Client: Here are the two sequences.

The target, a peptidase A2 domain-containing protein from candidate division MSBL1, possibly just one domain of it: MDYDKDYFSKKPAPFLEVEISDPKSIQTTSEDAILDSGSFISTIPPHIAEELPLTIRGNPIPIYGELKETVYVCLSFLEFSFYKRIALWKLPKGHAVIGRDILNELKVVLDGKNFNFEIIDC

The starting minibinder, 88 residues long: MKKEIEFTSDDEEYVAEITPKEGGRALLVIRDANGEELVRAYLPQGVPENFEFSGDNPQVRMKRSEATVAVRSLLHDAFVAFDDYIAQ

Computed backbone of the complex, before any changes:
């Protein structure tokens, strides 16, 4: 899988398209997500909660000292689907983040020299 | 170690069962009132301490082909029931 070579500051980054779904409906949307092992948690941009019938629920999660609202969603990519409580966090480019909560369940090989990555079935 | 909760979804009764597995992970099974298994899903974060998902993002990993709206709906209602149980 190729990195996104046009990402912020022109330093290519590993991106993957994810499907985001409300748990109780057929409504779905797609968003690009960065694979970010520096993030302890996965996030989606808040505008997704305006596009889907998501319910804000659960205790807010602190991110950099600020409390962020959470929603239950299904996140799907490749052969995987994750039902999870996820934080709403607005990034400048409006991307989602796949953090260590998800990455630690996968085997991911980052080849930064070739701007390429793999997700290996484990 | 095994934890169970009864819940209602669309006016029918179900049981959610969480069983610890290797590597600190867990298996979630949802059964109907007759004991028929309807949902089998992996919990990468393991069994929540005292059924609380506090501090950690609750998540359930499953095969994409099995994550139908019916499965997701039961799963969501089970976790809402867990949240409500803890809040008592």
């Amino acid at each position: 899988m190729d990195y996104d070579k046009d990402y912020f500051s022109k330093k290519p980054a590993p991106f993957l398209e994810v499907e985001i779904s409300d748990p109780k409906s057929i409504q779905t949307t797609s968003e690009d997500a960065i694979l970010d092992s520096g993030s302890f948690i996965s996030t989606i941009p808040p505008h997704i909660a305006e596009e889907l019938p998501l319910t804000i629920r659960g205790n807010p999660i602190p991110i950099y000292g600020e409390l962020k609202e959470t929603v239950y969603v299904c996140l799907s990519f490749l052969e995987f689907s994750f039902y999870k409580r996820i934080a709403l966090w607005k990034l400048p480019k409006g991307h989602a983040v796949i953090g260590r909560d998800i990455l630690n369940e996968l085997k991911v090989v980052l080849d930064g020299k070739n701007f390429n990555f793999e997700i290996i079935d484990c | 170690m095994k934890k169970e909760i009864e819940f209602t979804s669309d006016d029918e009764e179900y049981v959610a069962e969480i069983t610890p597995k290797e590597g600190g992970r867990a298996l979630l099974v949802i059964r109907d009132a007759n004991g028929e298994e309807l949902v089998r899903a992996y919990l990468p974060q393991g069994v929540p301490e005292n059924f609380e998902f506090s501090g950690d993002n609750p998540q359930v990993r499953m095969k994409r082909s099995e994550a139908t709206v019916a499965v997701r709906s039961l799963l969501h209602d089970a976790f809402v029931a867990f949240d409500d149980y803890i809040a008592q």

Where do they meet?

Consultant: Binder residues 60 to 62 form a strand that pairs with the target strand carrying S81 and Y83. The binder's helix lies across target P23, K24, Y72 and Y83 and reaches target R57, while the loop before the binder strand approaches target K84, R85 and D101. All structures and effects on binding here are computed predictions, not measurements.

Client: What happens in the trial of F53Y?

Consultant: It is strongly disfavored by the calculation. Binder F53 sits in a loop and only grazes target R85, yet with tyrosine there is no reliable prediction of the complex. The added hydroxyl may disturb the binder's own packing, but the contacts cannot tell us.

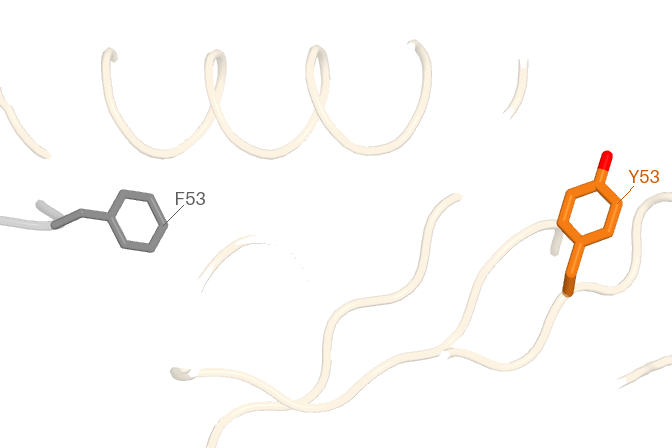
F53Y laid onto the earlier design's pose, with no target residue near enough to draw; close-ups show old side chains in gray, new ones in orange and target residues in blue. Each close-up shows one of several predicted models, with close polar atoms joined by dashes; a bond that most other predictions lack is treated as absent in the text.

Client: What about Q45M+H76F?

Consultant: That ranks far lower than the starting design. In the binder's helix, H76 nestles among target P23, K24, Y72 and Y83 and hydrogen-bonds to Y83. Phenylalanine keeps those neighbors and adds target T55, but cannot form the bond. Binder loop residue 45 stays marginal, brushing target E105 instead of D101. The lost bond is a plausible cause, though either replacement could contribute.

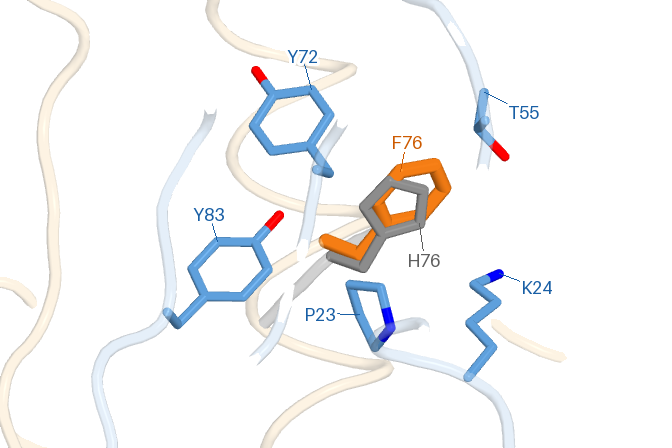
H76F with target P23, K24, T55, Y72 and Y83.

Client: And K63Y+L75W?

Consultant: The pair ranks lower. On the binder strand, Y63 rests against target E79, which the lysine hardly reached, while in the helix W75 touches target Y83 as lightly as leucine did. Elsewhere, binder D83 loses its salt bridge to target R57. The bulky rings seem to add little and may shift the fit.

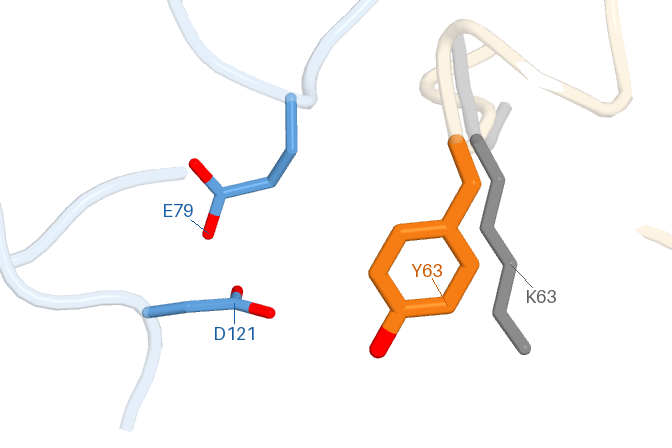
K63Y with target E79 and D121.

Client: How does A67E+D77E fare?

Consultant: The calculation disfavors it heavily. Binder loop residue 67 goes from skimming target S81 to hydrogen-bonding with it and touching target C74. In the helix, E77 keeps the aspartate's salt bridge to target K24. Binder R64 and V69 lose touch with target F80 and S25, respectively, but the contacts do not clearly explain so large a drop.

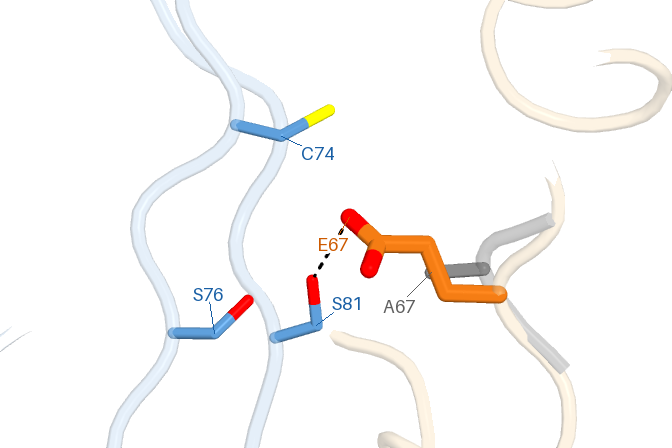
A67E with target C74, S76 and S81.

Client: What does Q45K do?

Consultant: It ranks about level with the starting design. The glutamine in this binder loop only brushes target D101, and lysine finds no lasting partner. A positive charge near an acidic patch need not produce a salt bridge.

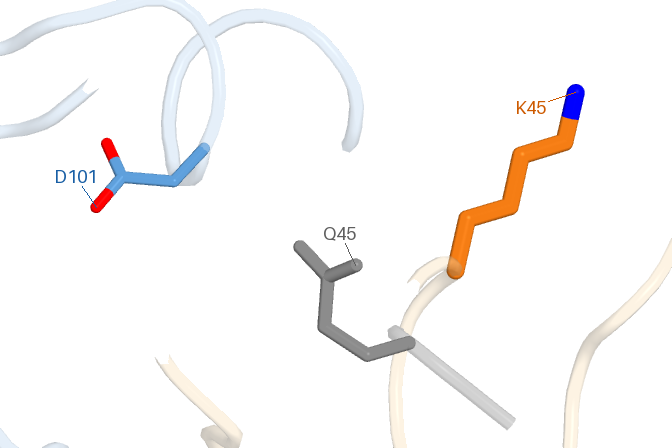
Q45K with target D101.

Client: What about F79I+V80I in the binder's helix?

Consultant: The calculation has no real preference. I79 keeps the phenylalanine's contact with target Y83, I80 keeps the valine's with target R57, and both also reach target Y72. This patch appears to accept different hydrophobic shapes without rewarding the extra contact.

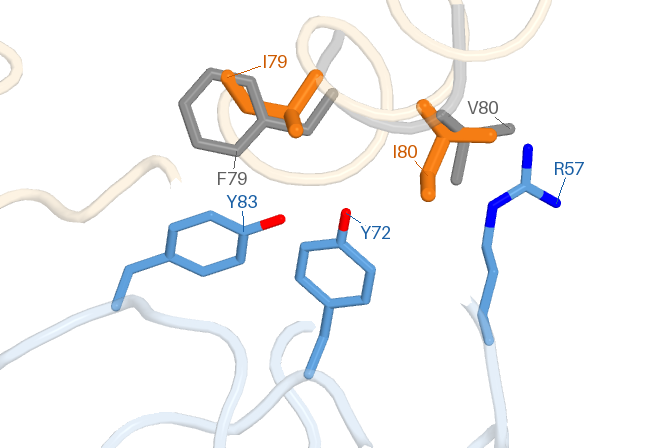
F79I+V80I with target R57, Y72 and Y83.

Client: And R72M, in the same helix?

Consultant: The ranking is essentially unchanged. Binder R72 lies against target P23 and C74 and hydrogen-bonds to target S21 and the backbone of S25. Methionine keeps the packing and gives up the bonds, suggesting that a long, flexible side chain does much of the job.

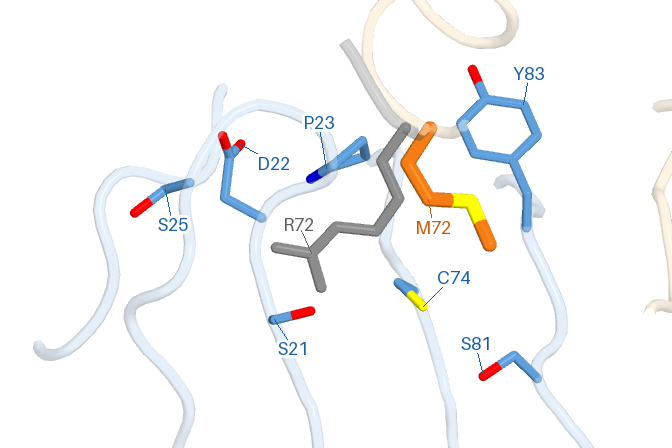
R72M with target S21, P23, S25, C74 and their neighbors.

Client: What comes of N57P+Q59V?

Consultant: It is favored by the calculation and becomes the running best. Both binder loop residues give up hydrogen bonds to target D101. P57 instead leans on target R85, while V59 keeps the contact with target K84 and adds F82 and E105. Proline may stiffen the loop, and valine offers a compact nonpolar surface to the target's aromatic ring, but their contributions cannot be separated.

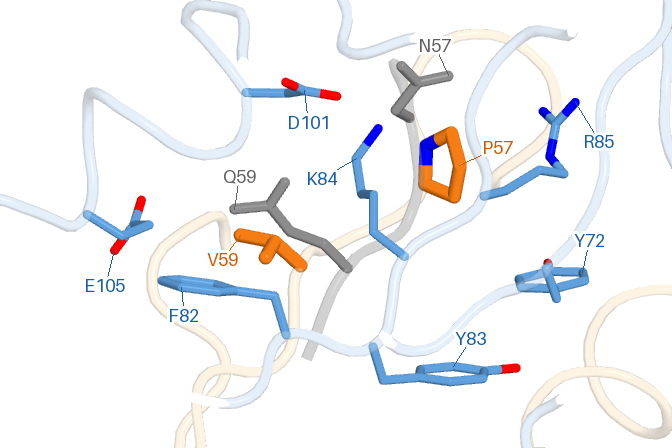
N57P+Q59V with target F82, K84, R85, D101, E105 and their neighbors.

Client: With those carried forward, what about R61Y+D83E?

Consultant: This ranks higher again, so both join the running best. On the binder strand, Y61 keeps the contacts with target F80 and F82, while shedding the arginine's salt bridge to target D121 and hydrogen bond to the backbone of target E105. In the helix, E83 retains the salt bridge to target R57 and the hydrogen bond to target Y72, and now also lies against that ring. An aromatic partner for the phenylalanines and a longer acid both make sense, and either could account for the gain.

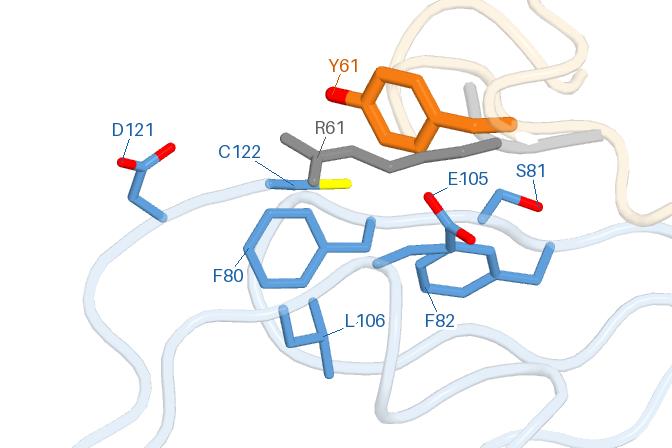
R61Y with target F80, F82, E105, D121 and their neighbors.

Client: How does the trial of A41E+P57E turn out?

Consultant: It ranks far below the running best. Binder loop residue E57 stays against target R85 and adds a salt bridge to it, while binder strand position 41 has no persistent target contact as either residue. Losing proline's rigidity, or placing a charge within the binder's sheet, may outweigh the new bridge.

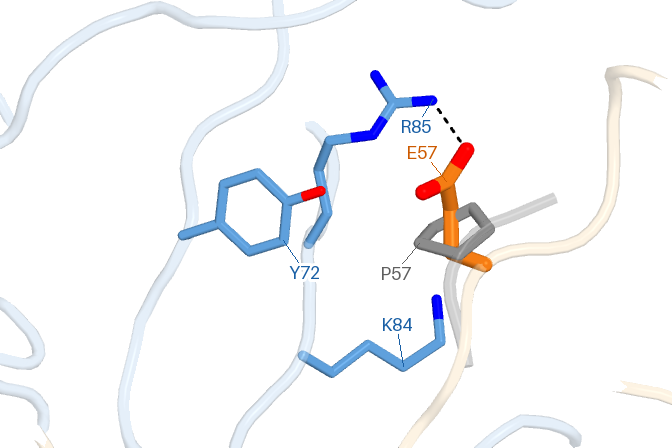
P57E with target Y72, K84 and R85.

Client: And G46E?

Consultant: The calculation favors it, and it is kept in the running best. Neither glycine nor glutamate in this binder loop holds a target contact. However, target E105 exchanges partners, releasing binder Q45, touching binder V59, and taking a salt bridge and a backbone hydrogen bond from binder R25. The benefit is presumably indirect, perhaps through the loop's shape.

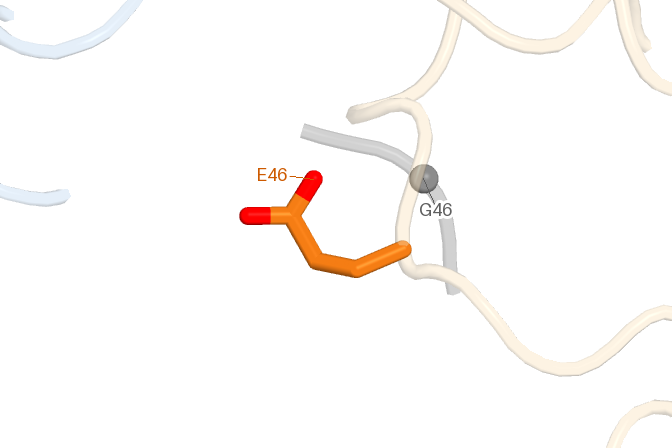
G46E, with the old binder laid onto the new pose and no target residue near enough to draw.

Client: What about R25Q+E83Q?

Consultant: That is strongly disfavored. Q25, on a binder strand, lets go of target E105, and Q83, in the helix, lets go of target R57 and Y72. Glutamine can hydrogen-bond but has no charge, which suggests that at least one of the two salt bridges matters.

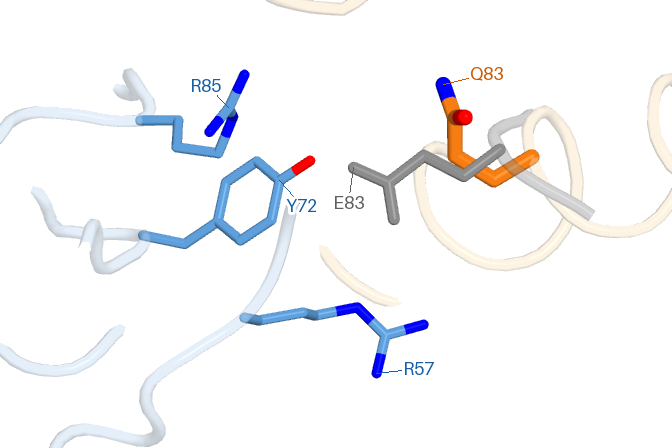
E83Q with target R57, Y72 and R85.

Client: What is the effect of D77H?

Consultant: It ranks much lower. The aspartate in the binder's helix forms a salt bridge with target K24, whereas histidine makes no stable contact, and binder S73 loses its hydrogen bond to the same lysine. As a lone replacement, it gives good reason to infer that target K24 wants an acidic partner, although the earlier A67E+D77E shows that keeping the bridge is no guarantee.

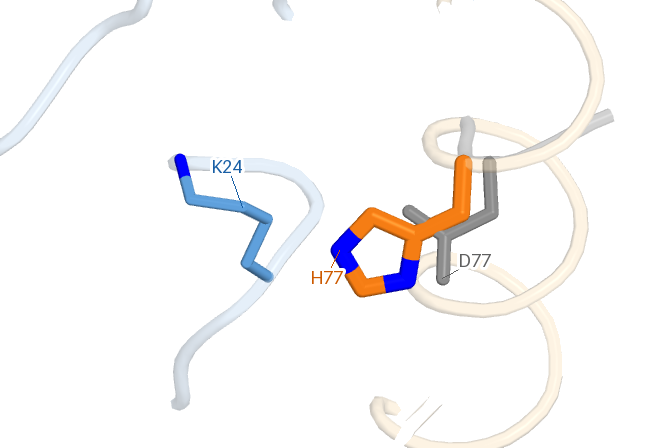
D77H with target K24.

Client: And D56T+M62S?

Consultant: The calculation disfavors that by a wide margin. In the running best, binder loop residue D56 forms a salt bridge with target K84, which threonine only skims. On the binder strand, S62 keeps the backbone pairing with target S81. The lost charge is one likely cost, but serine's smaller side chain could also loosen the binder's structure.

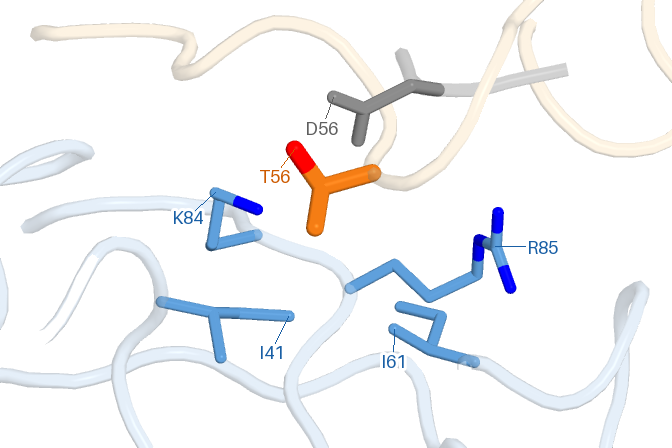
D56T with target I41, I61, K84 and R85.

Client: How about R72F+E83D?

Consultant: It falls far lower in the ranking. Binder F72 keeps the contacts with target P23 and C74 and adds target Y83, but cannot hydrogen-bond to the backbone of target D22 and S25. The shorter binder D83 still bonds to target Y72 but loses the bridge to target R57. Methionine at 72 is tolerated without such bonds, and aspartate does make that bridge in the starting design, so ring bulk or the combination may be responsible.

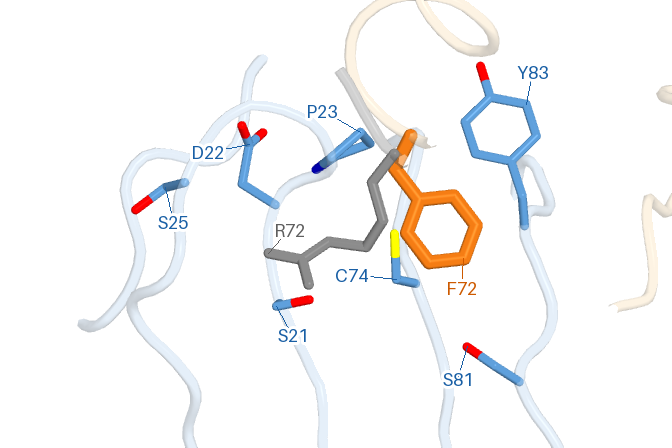
R72F with target D22, P23, S25, C74, Y83 and their neighbors.

Client: What happens with P57L?

Consultant: It ranks lower than the running best. Binder P57 by now rests against both target Y72 and R85, and leucine keeps only Y72. Since the glutamate variant also drops despite holding target R85, proline's constraint on the loop may be what neither substitute supplies.

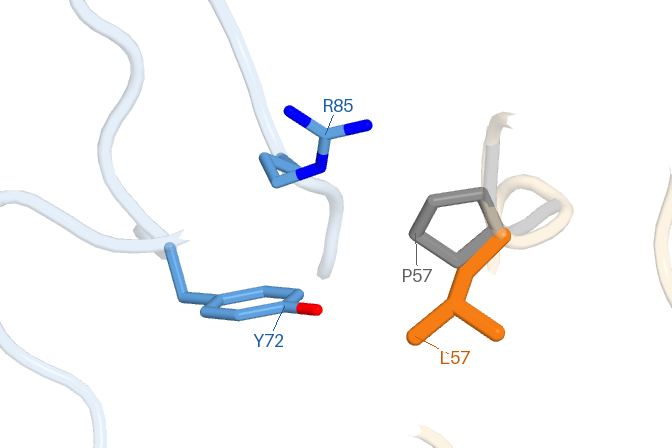
P57L with target Y72 and R85.

Client: Which design is best overall?

Consultant: The one carrying G46E+N57P+Q59V+R61Y+D83E. It ranks far higher than the start, and its interface is predicted with confidence.

Its sequence is: MKKEIEFTSDDEEYVAEITPKEGGRALLVIRDANGEELVRAYLPQEVPENFEFSGDPPVVYMKRSEATVAVRSLLHDAFVAFEDYIAQ

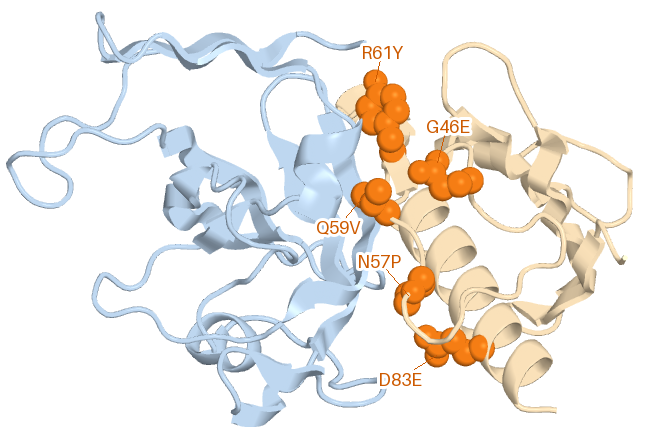
The whole final complex, with the target in pale blue, the binder in pale orange and side chains that differ from the start as orange spheres.

Client: So what does this target want from a binder?

Consultant: The predictions favor a strand paired with target S81 and Y83 through binder positions 60 and 62, with valine at 59 and tyrosine at 61 covering target F82 and F80. Binder R64 holds the far end at target E19 and E79, though no trial replaces it. In the binder's loops, proline is preferred at 57, and glutamate at 46 seems to help indirectly.

Around that strand, they favor complementary charges: binder D56 for target K84, D77 for target K24, E83 and D84 for target R57, and R25 for target E105. Of these, only D77 is replaced on its own. Binder position 76 appears to suit a ring that can hydrogen-bond to target Y83, 72 a long flexible side chain, and 79 and 80 hydrophobic ones.

The predictions argue against removing those charges, giving up the proline or adding a hydroxyl to binder F53. Designs with new aromatic rings at binder 63 and 75, or at 72, also rank lower, though only in paired replacements. An extra hydrogen bond or salt bridge is not enough by itself to raise predicted binding.